How does a small protein grip an exposed strand edge? On pathogenesis-related protein 1 from flowering plants, this site offers backbone groups that need hydrogen-bond partners, flanked by aromatic rings and acidic side chains. A binder must compensate for the water it displaces from them.

Target sequence: MEISQMGARYGAVILFLLLTSTTQANYLSLVNQFLAPQNAARAAIRMRPLVWDARLTHYAQWYANQRRKDCALRHSNGPYGENIFWGSGNGWTPAQAAAAWVSEGKWYNYWSNSCAGGQVCGHYTQIVWGRTRRVGCARVVCDGGRGVFMTCNYDPPGNYVGERPY

Starting minibinder: MAEEYEVSIEEPLELDGKLVGLESRFRVHFASEAELEDFAADLELFARLSDDPRFPRRVFRATIRRRKRR

In silico complex, binder last:
Amino acid sequence: MEISQMGARYGAVILFLLLTSTTQANYLSLVNQFLAPQNAARAAIRMRPLVWDARLTHYAQWYANQRRKDCALRHSNGPYGENIFWGSGNGWTPAQAAAAWVSEGKWYNYWSNSCAGGQVCGHYTQIVWGRTRRVGCARVVCDGGRGVFMTCNYDPPGNYVGERPY
Amino acid sequence: MAEEYEVSIEEPLELDGKLVGLESRFRVHFASEAELEDFAADLELFARLSDDPRFPRRVFRATIRRRKRR
Repeated sequence: MEISQMGARYGAVILFLLLTSTTQANYLSLVNQFLAPQNAARAAIRMRPLVWDARLTHYAQWYANQRRKDCALRHSNGPYGENIFWGSGNGWTPAQAAAAWVSEGKWYNYWSNSCAGGQVCGHYTQIVWGRTRRVGCARVVCDGGRGVFMTCNYDPPGNYVGERPY
Repeated sequence: MAEEYEVSIEEPLELDGKLVGLESRFRVHFASEAELEDFAADLELFARLSDDPRFPRRVFRATIRRRKRR
């Protein structure tokens, strides 16, 4: 009894630790995948990092769930700043979405506060918006093979036309 | 008092041979309807310029709407 009871005890503890560790690592990986590229862009201009926010994350999760049926590129009606990514297939990661948004910085001209002709820089400028403090994001795989939808919400909102991000 | 408008720009692109779409959100205040009309004309011109082969991004849709407080 002692050996079998001790083995069951350790086996159950190991399984519990593996399950809880794997779940926590997946969540922290998802958060880090969204945040790290965005905060690297802010660090490059000596700006304070965005803080992950539970309320914005709940909002983003709710809205992404609304889009699960159609995967439509459509902004929510909320009061936050918002960056959206859609991609065909089912393998797009938060890091890829964040990298795509941040990469617009190569077209942004700080001195003129403008974007290179034919380009859009609004995902980058929201990410580096100085007054923006908090971010929350979500990812869903859409129904019927319609792709992956990802959204980040920002508070306070940025991208006021005519204002500089920093 | 000027009213707040929301501008949305939907952008198609290709990453790793797959179709991807991005959408950005801007906020703008107009002092008059004439300013709004001028801005809308500029958005239409911008959408046409995004078809330039030197710039691989294309705008699928640009929209302007008035925002209301709840």

All structures and outcomes here are computed predictions, untested by experiment. Positions up to 70 are the binder's; every higher-numbered residue mentioned is the target's. Each candidate modifies the running best, initially the starting design.

## Candidate 1

Q: Lysine 18 rests on Trp92, and serine 24 on Gly122 and His123. What if we change lysine 18 to arginine and serine 24 to threonine?

A: Predicted affinity decreases sharply. No reliable pose emerges to explain why such conservative replacements cost so much.

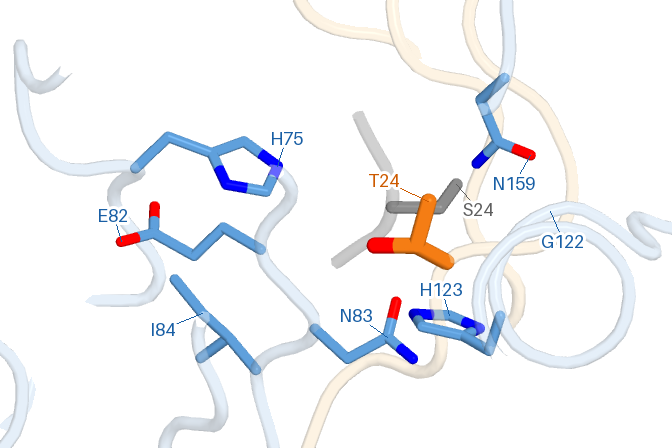
Serine 24 to threonine, overlaid on the earlier pose near His75, Asn83 and His123, with the old side chain gray, the new orange and target residues blue. Here and below, any dashes link polar atoms that lie close in one sampled model; the text follows the consensus of the predictions, so the two can differ.

## Candidate 2

Q: Glutamate 11 touches Val120 near Glu104, while glycine 21 pairs backbones with Trp86. How do glutamate 11 to glycine and glycine 21 to arginine fare?

A: The predicted effect is strongly negative, and the pose uncertain. Glycine may loosen the first strand, or arginine may crowd Trp86.

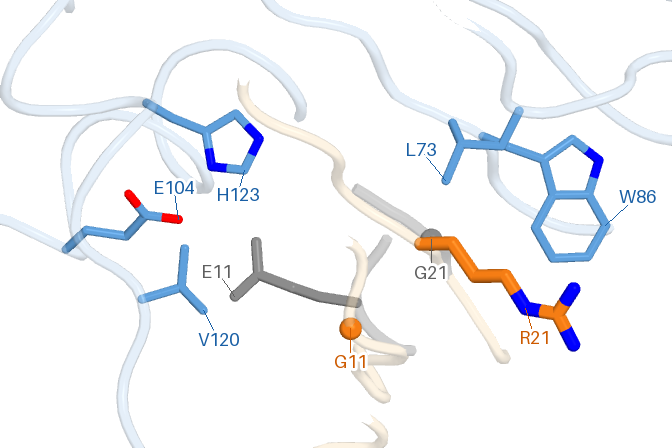
Glycine 21 to arginine and glutamate 11 to glycine, near Trp86 and Val120.

## Candidate 3

Q: Arginine 27 hydrogen-bonds to Pro79 and Tyr80; aspartate 52 lacks steady contact. What about glutamate 11 to aspartate beside Val120, arginine 27 to threonine and aspartate 52 to arginine?

A: Predicted affinity decreases greatly. Without a dependable pose, the cause is unclear.

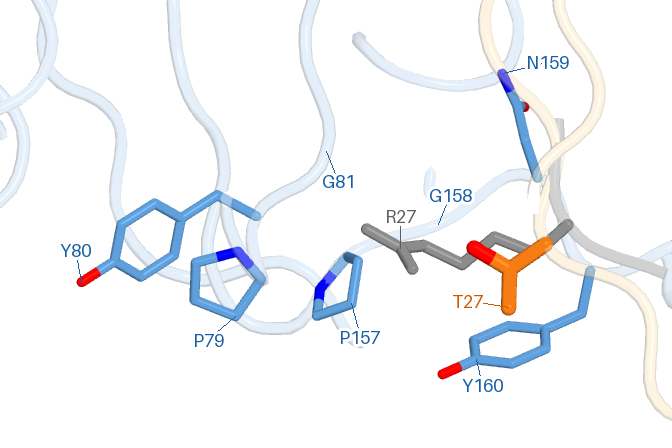
Arginine 27 to threonine, near Pro79, Tyr80 and Tyr160.

## Candidate 4

Q: What if glutamate 11 to aspartate and arginine 27 to threonine instead accompany lysine 18 to arginine, beside Trp92?

A: The predicted effect is again strongly negative, with no settled pose. Suspicion falls on the shared replacements, though neither is isolated.

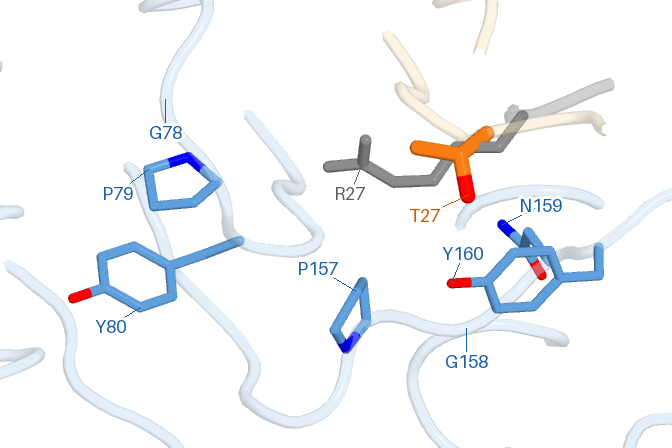
Arginine 27 to threonine, near Gly78, Pro79 and Asn159.

## Candidate 5

Q: Glutamate 23 lies against Leu73, Arg74 and His75, and serine 50 grazes Gly118. What follows from glutamate 23 to serine and serine 50 to alanine?

A: Predicted affinity increases, giving a new running best. Ser23 keeps the backbone pairing with Ile84 and adds a hydrogen bond to His75, so a short polar group plausibly fits better. Ala50 still only brushes Gly118.

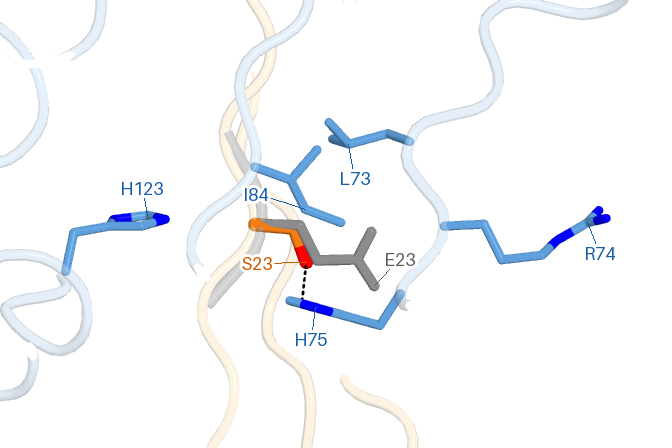
Glutamate 23 to serine, near Leu73, His75 and Ile84.

## Candidate 6

Q: Aspartate 16 skims Gln96, and arginine 25 forms a salt bridge with Glu82. What do aspartate 16 to leucine and arginine 25 to glutamate do?

A: Predicted affinity decreases steeply. No trustworthy pose remains, but repulsion between Glu25 and Glu82 is a reasonable suspect.

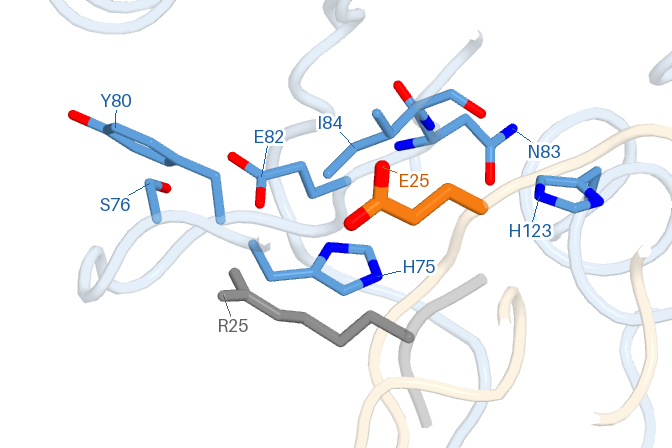
Arginine 25 to glutamate, overlaid on the earlier pose near His75 and Glu82.

## Candidate 7

Q: At the contacts with Trp92, His123 and Glu82, what comes of combining lysine 18 to arginine, serine 24 to threonine and arginine 25 to threonine?

A: The predicted effect is positive, and all three carry forward. Arg18 hydrogen-bonds to the Ser88 and Asn90 backbones, Thr24 to Glu82 and Asn83, and Thr25 pairs backbones with Glu82. Threonine favors strands and may extend the pairing. Candidate 1 shares two of these replacements, so neighboring residues apparently matter.

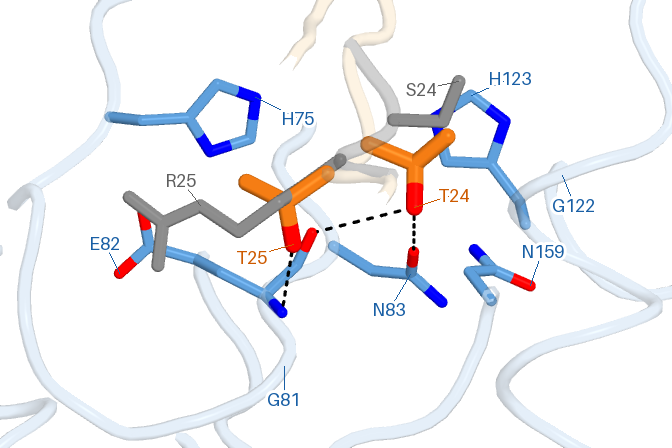
Serine 24 to threonine and arginine 25 to threonine, near Glu82 and Asn83.

## Candidate 8

Q: Glutamate 10 meets Leu73; phenylalanine 26 covers Gly122, Asn159 and Val161. What about glutamate 10 to serine and phenylalanine 26 to serine?

A: Predicted affinity is essentially unchanged, and the running best stands. Both serines make only glancing contact, suggesting the larger side chains contribute little here.

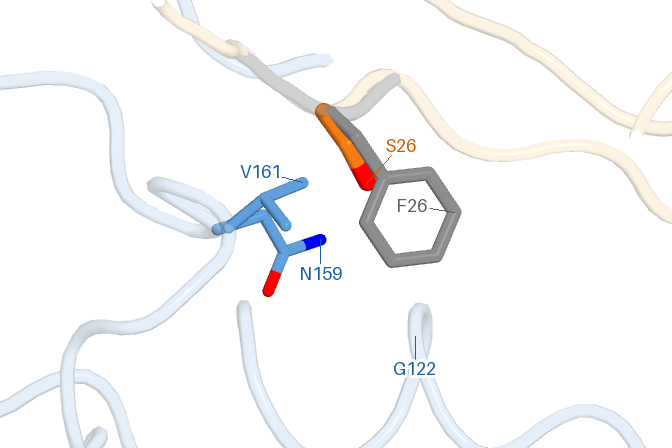
Phenylalanine 26 to serine, near Gly122, Asn159 and Val161.

## Candidate 9

Q: Glutamate 4 brushes Tyr160, and valine 20 nestles against Phe85 and Trp92. How do glutamate 4 to isoleucine and valine 20 to serine fare?

A: The predicted effect is strongly negative. Ile4 has no steady contact, and Ser20 loses Trp92. That aromatic patch probably needs a nonpolar partner.

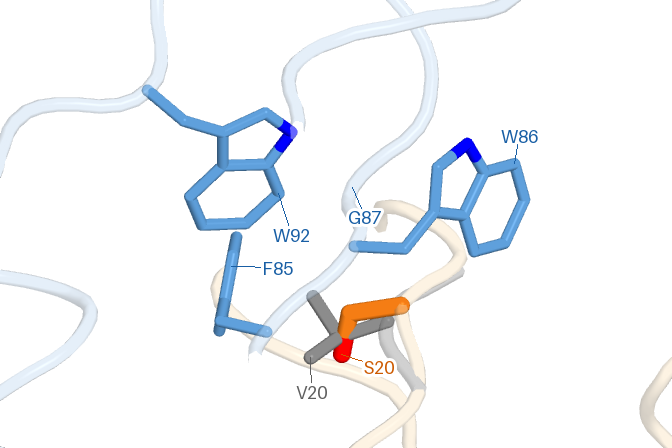
Valine 20 to serine, near Phe85 and Trp92.

## Candidate 10

Q: Leucine 22 contacts Phe85 and His123, while serine 23 hydrogen-bonds to His75 and arginine 67 to Gly78. What follows from leucine 22 to valine, serine 23 to lysine, arginine 67 to valine and, near Tyr160, glutamate 4 to valine?

A: Predicted affinity decreases sharply, leaving no credible pose. Lysine may fit poorly beside His75, but four simultaneous replacements obscure the cause.

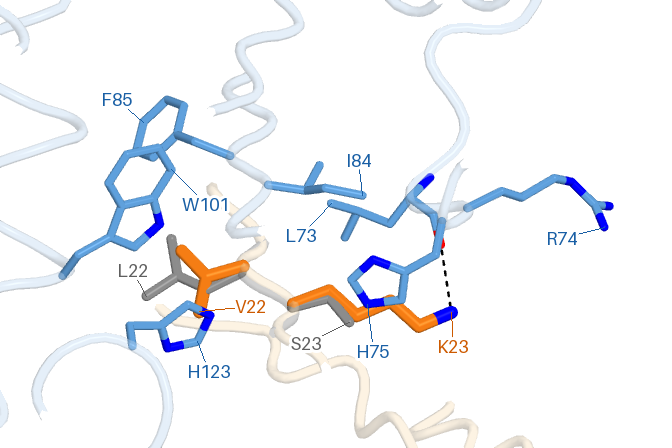
Serine 23 to lysine and leucine 22 to valine, near His75 and Phe85.

## Candidate 11

Q: Positions 4, 15, 21 and 25 adjoin Tyr160, Trp92, Trp86 and Glu82, respectively. What about glutamate 4 to tyrosine, leucine 15 to tryptophan, glycine 21 to phenylalanine and threonine 25 to serine?

A: Predicted affinity decreases. The new rings all find contacts, but Ser25 loses backbone pairing with Glu82, as does Leu19 with Ser88. Extra packing seemingly cannot repay a frayed strand.

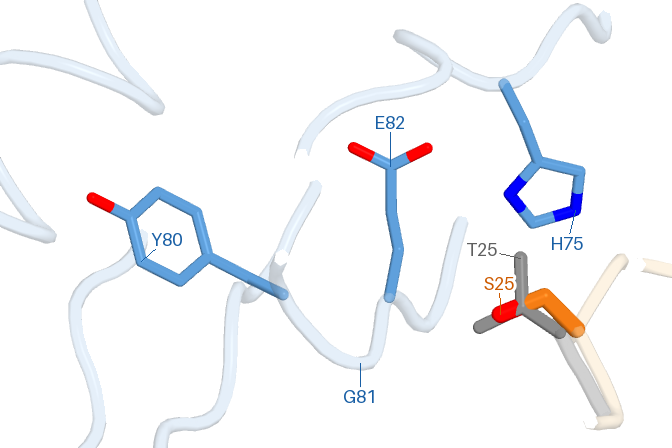
Threonine 25 to serine, near His75 and Glu82.

## Candidate 12

Q: Of positions 10, 12, 45 and 60, only the first steadily touches the target, at Leu73. What do glutamate 10 to arginine, proline 12 to threonine, leucine 45 to glutamate and phenylalanine 60 to leucine do?

A: Predicted affinity increases, and all four are kept. Arg10 stays on Leu73, Thr12 grazes it, and Leu60 and Ile9 meet Val120. Better nonpolar coverage or a more regular, proline-free strand could be responsible.

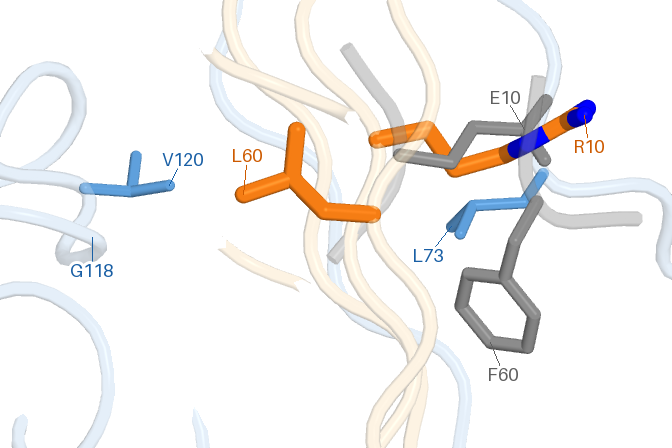
Glutamate 10 to arginine and phenylalanine 60 to leucine, near Leu73 and Val120.

## Candidate 13

Q: Threonine 24 hydrogen-bonds to Asn83, and arginine 27 to Pro79 and Tyr80. What comes of threonine 24 to valine and arginine 27 to threonine?

A: The predicted effect is about neutral, so neither is kept. Those bonds vanish, while Thr27 retains backbone pairing with Asn159 and Val161. This hints that position 11 is the trouble in candidates 3 and 4, although the background differs.

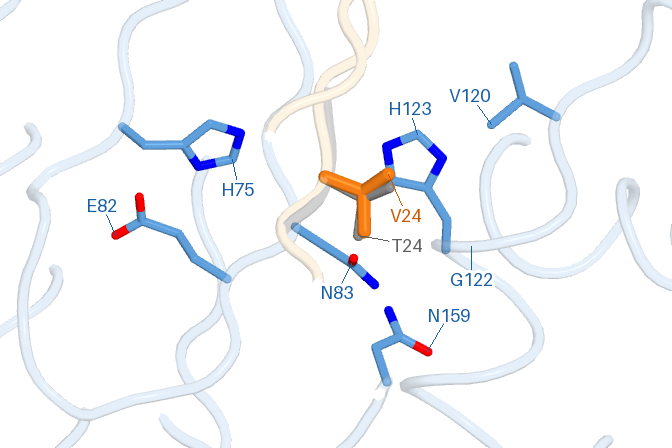
Threonine 24 to valine, near Asn83, Gly122 and His123.

## Candidate 14

Q: Leucine 19 leans on Trp86 and pairs with Ser88; phenylalanine 30 lacks steady contact. How do leucine 19 to glutamate and phenylalanine 30 to leucine fare?

A: The predicted effect is positive, making this the running best. Neither position changes partners, so local contacts do not explain the gain. Elsewhere, Ser8 now touches His75.

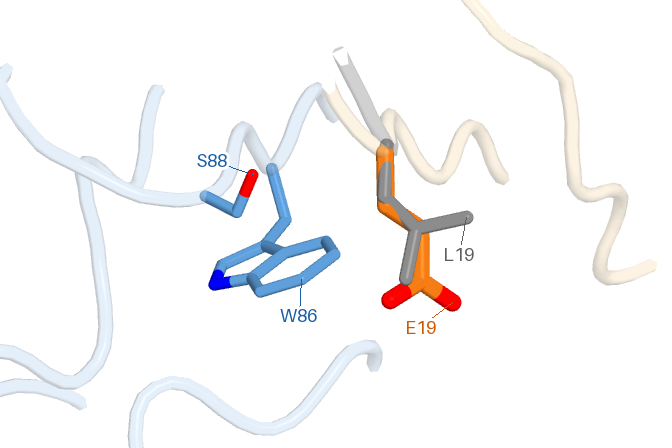
Leucine 19 to glutamate, near Trp86 and Ser88.

## Candidate 15

Q: Arginine 18 bonds to Ser88 and Asn90, proline 56 rests on Trp107 and Gln119, and valine 59 skims Val120. What about arginine 18 to histidine, proline 56 to histidine and valine 59 to methionine?

A: Predicted affinity decreases. His18 keeps Ser88 but misses Asn90, and neither His56 nor Met59 holds contact. Shorter reach or a looser loop may contribute.

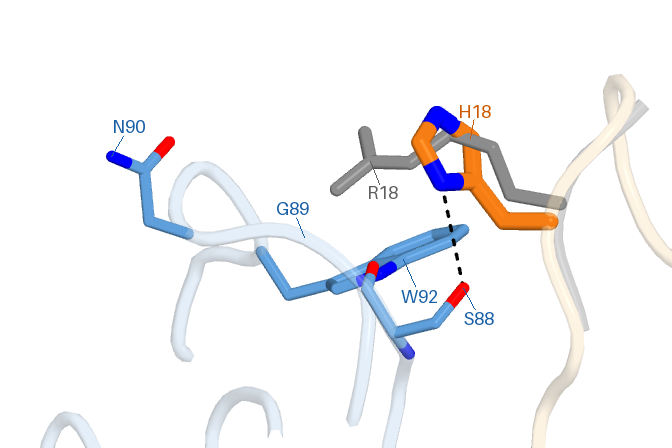
Arginine 18 to histidine, near Ser88, Asn90 and Trp92.

## Candidate 16

Q: Glutamate 11 touches Val120, proline 56 touches Trp107, and arginine 57 forms a salt bridge with Glu104. What follows from glutamate 11 to tryptophan, proline 56 to arginine and arginine 57 to isoleucine?

A: The predicted effect is strongly negative. Trp11 reaches His123 and Ile57 meets Gly118 and Gln119, but Arg56 finds no partner. Losing the loop's hold on Glu104 and Trp107 probably contributes.

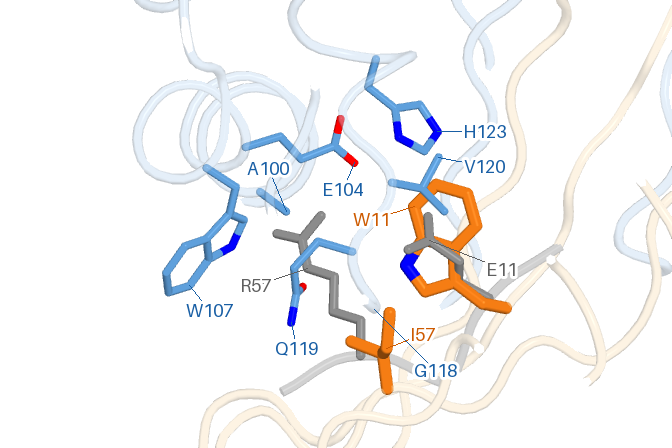
Arginine 57 to isoleucine and glutamate 11 to tryptophan, near Glu104, Trp107 and Val120.

## Candidate 17

Q: Leucine 22 sits against Phe85 and His123, and arginine 57 bonds to Ala100, Ser103 and Glu104. What do leucine 22 to tyrosine and arginine 57 to isoleucine do?

A: Predicted affinity decreases. Tyr22 trades His123 for Ala100, and Ile57 has no stable contact. Isoleucine cannot reproduce arginine's polar bonds, though tyrosine's bulk may also matter.

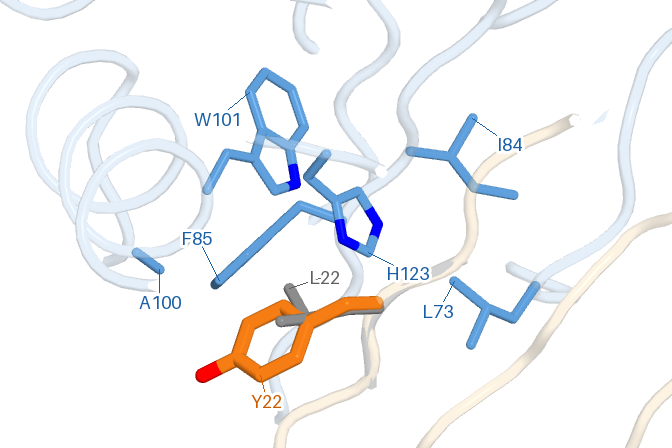
Leucine 22 to tyrosine, near Phe85, Ala100 and His123.

## What this target wants

The overall best is candidate 14, which also inherits the replacements from candidates 5, 7 and 12. Its modelled interface is confident, and its predicted affinity far exceeds the start's.

Final sequence: MAEEYEVSIRETLELDGREVGLSTTFRVHLASEAELEDFAADLEEFARLADDPRFPRRVLRATIRRRKRR

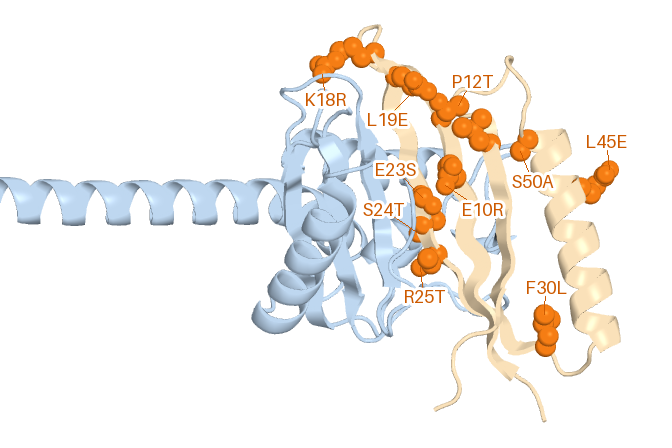
The final complex, with the target pale blue, the binder pale orange and changed side chains as orange spheres.

The predictions favor an intact binder strand across positions 18 to 29, paired with the target backbone from Glu82 to Ser88 and at Asn159 and Val161. Along it, they prefer aliphatic Val20 and Leu22 against the aromatic rings, small polar Ser23 beside His75, and Thr25 beside Glu82. The side chains at 24, 26 and 27 appear more negotiable once that pairing is established.

Around this core, they favor Arg18 reaching Asn90, nonpolar cover for Val120, and Pro56 and Arg57 facing Trp107 and Glu104. They argue against a polar residue at 20, bulk at 21 or 23, an acid at 25, and casually replacing Glu11. Because the replacements always come in groups, each preference remains an inference.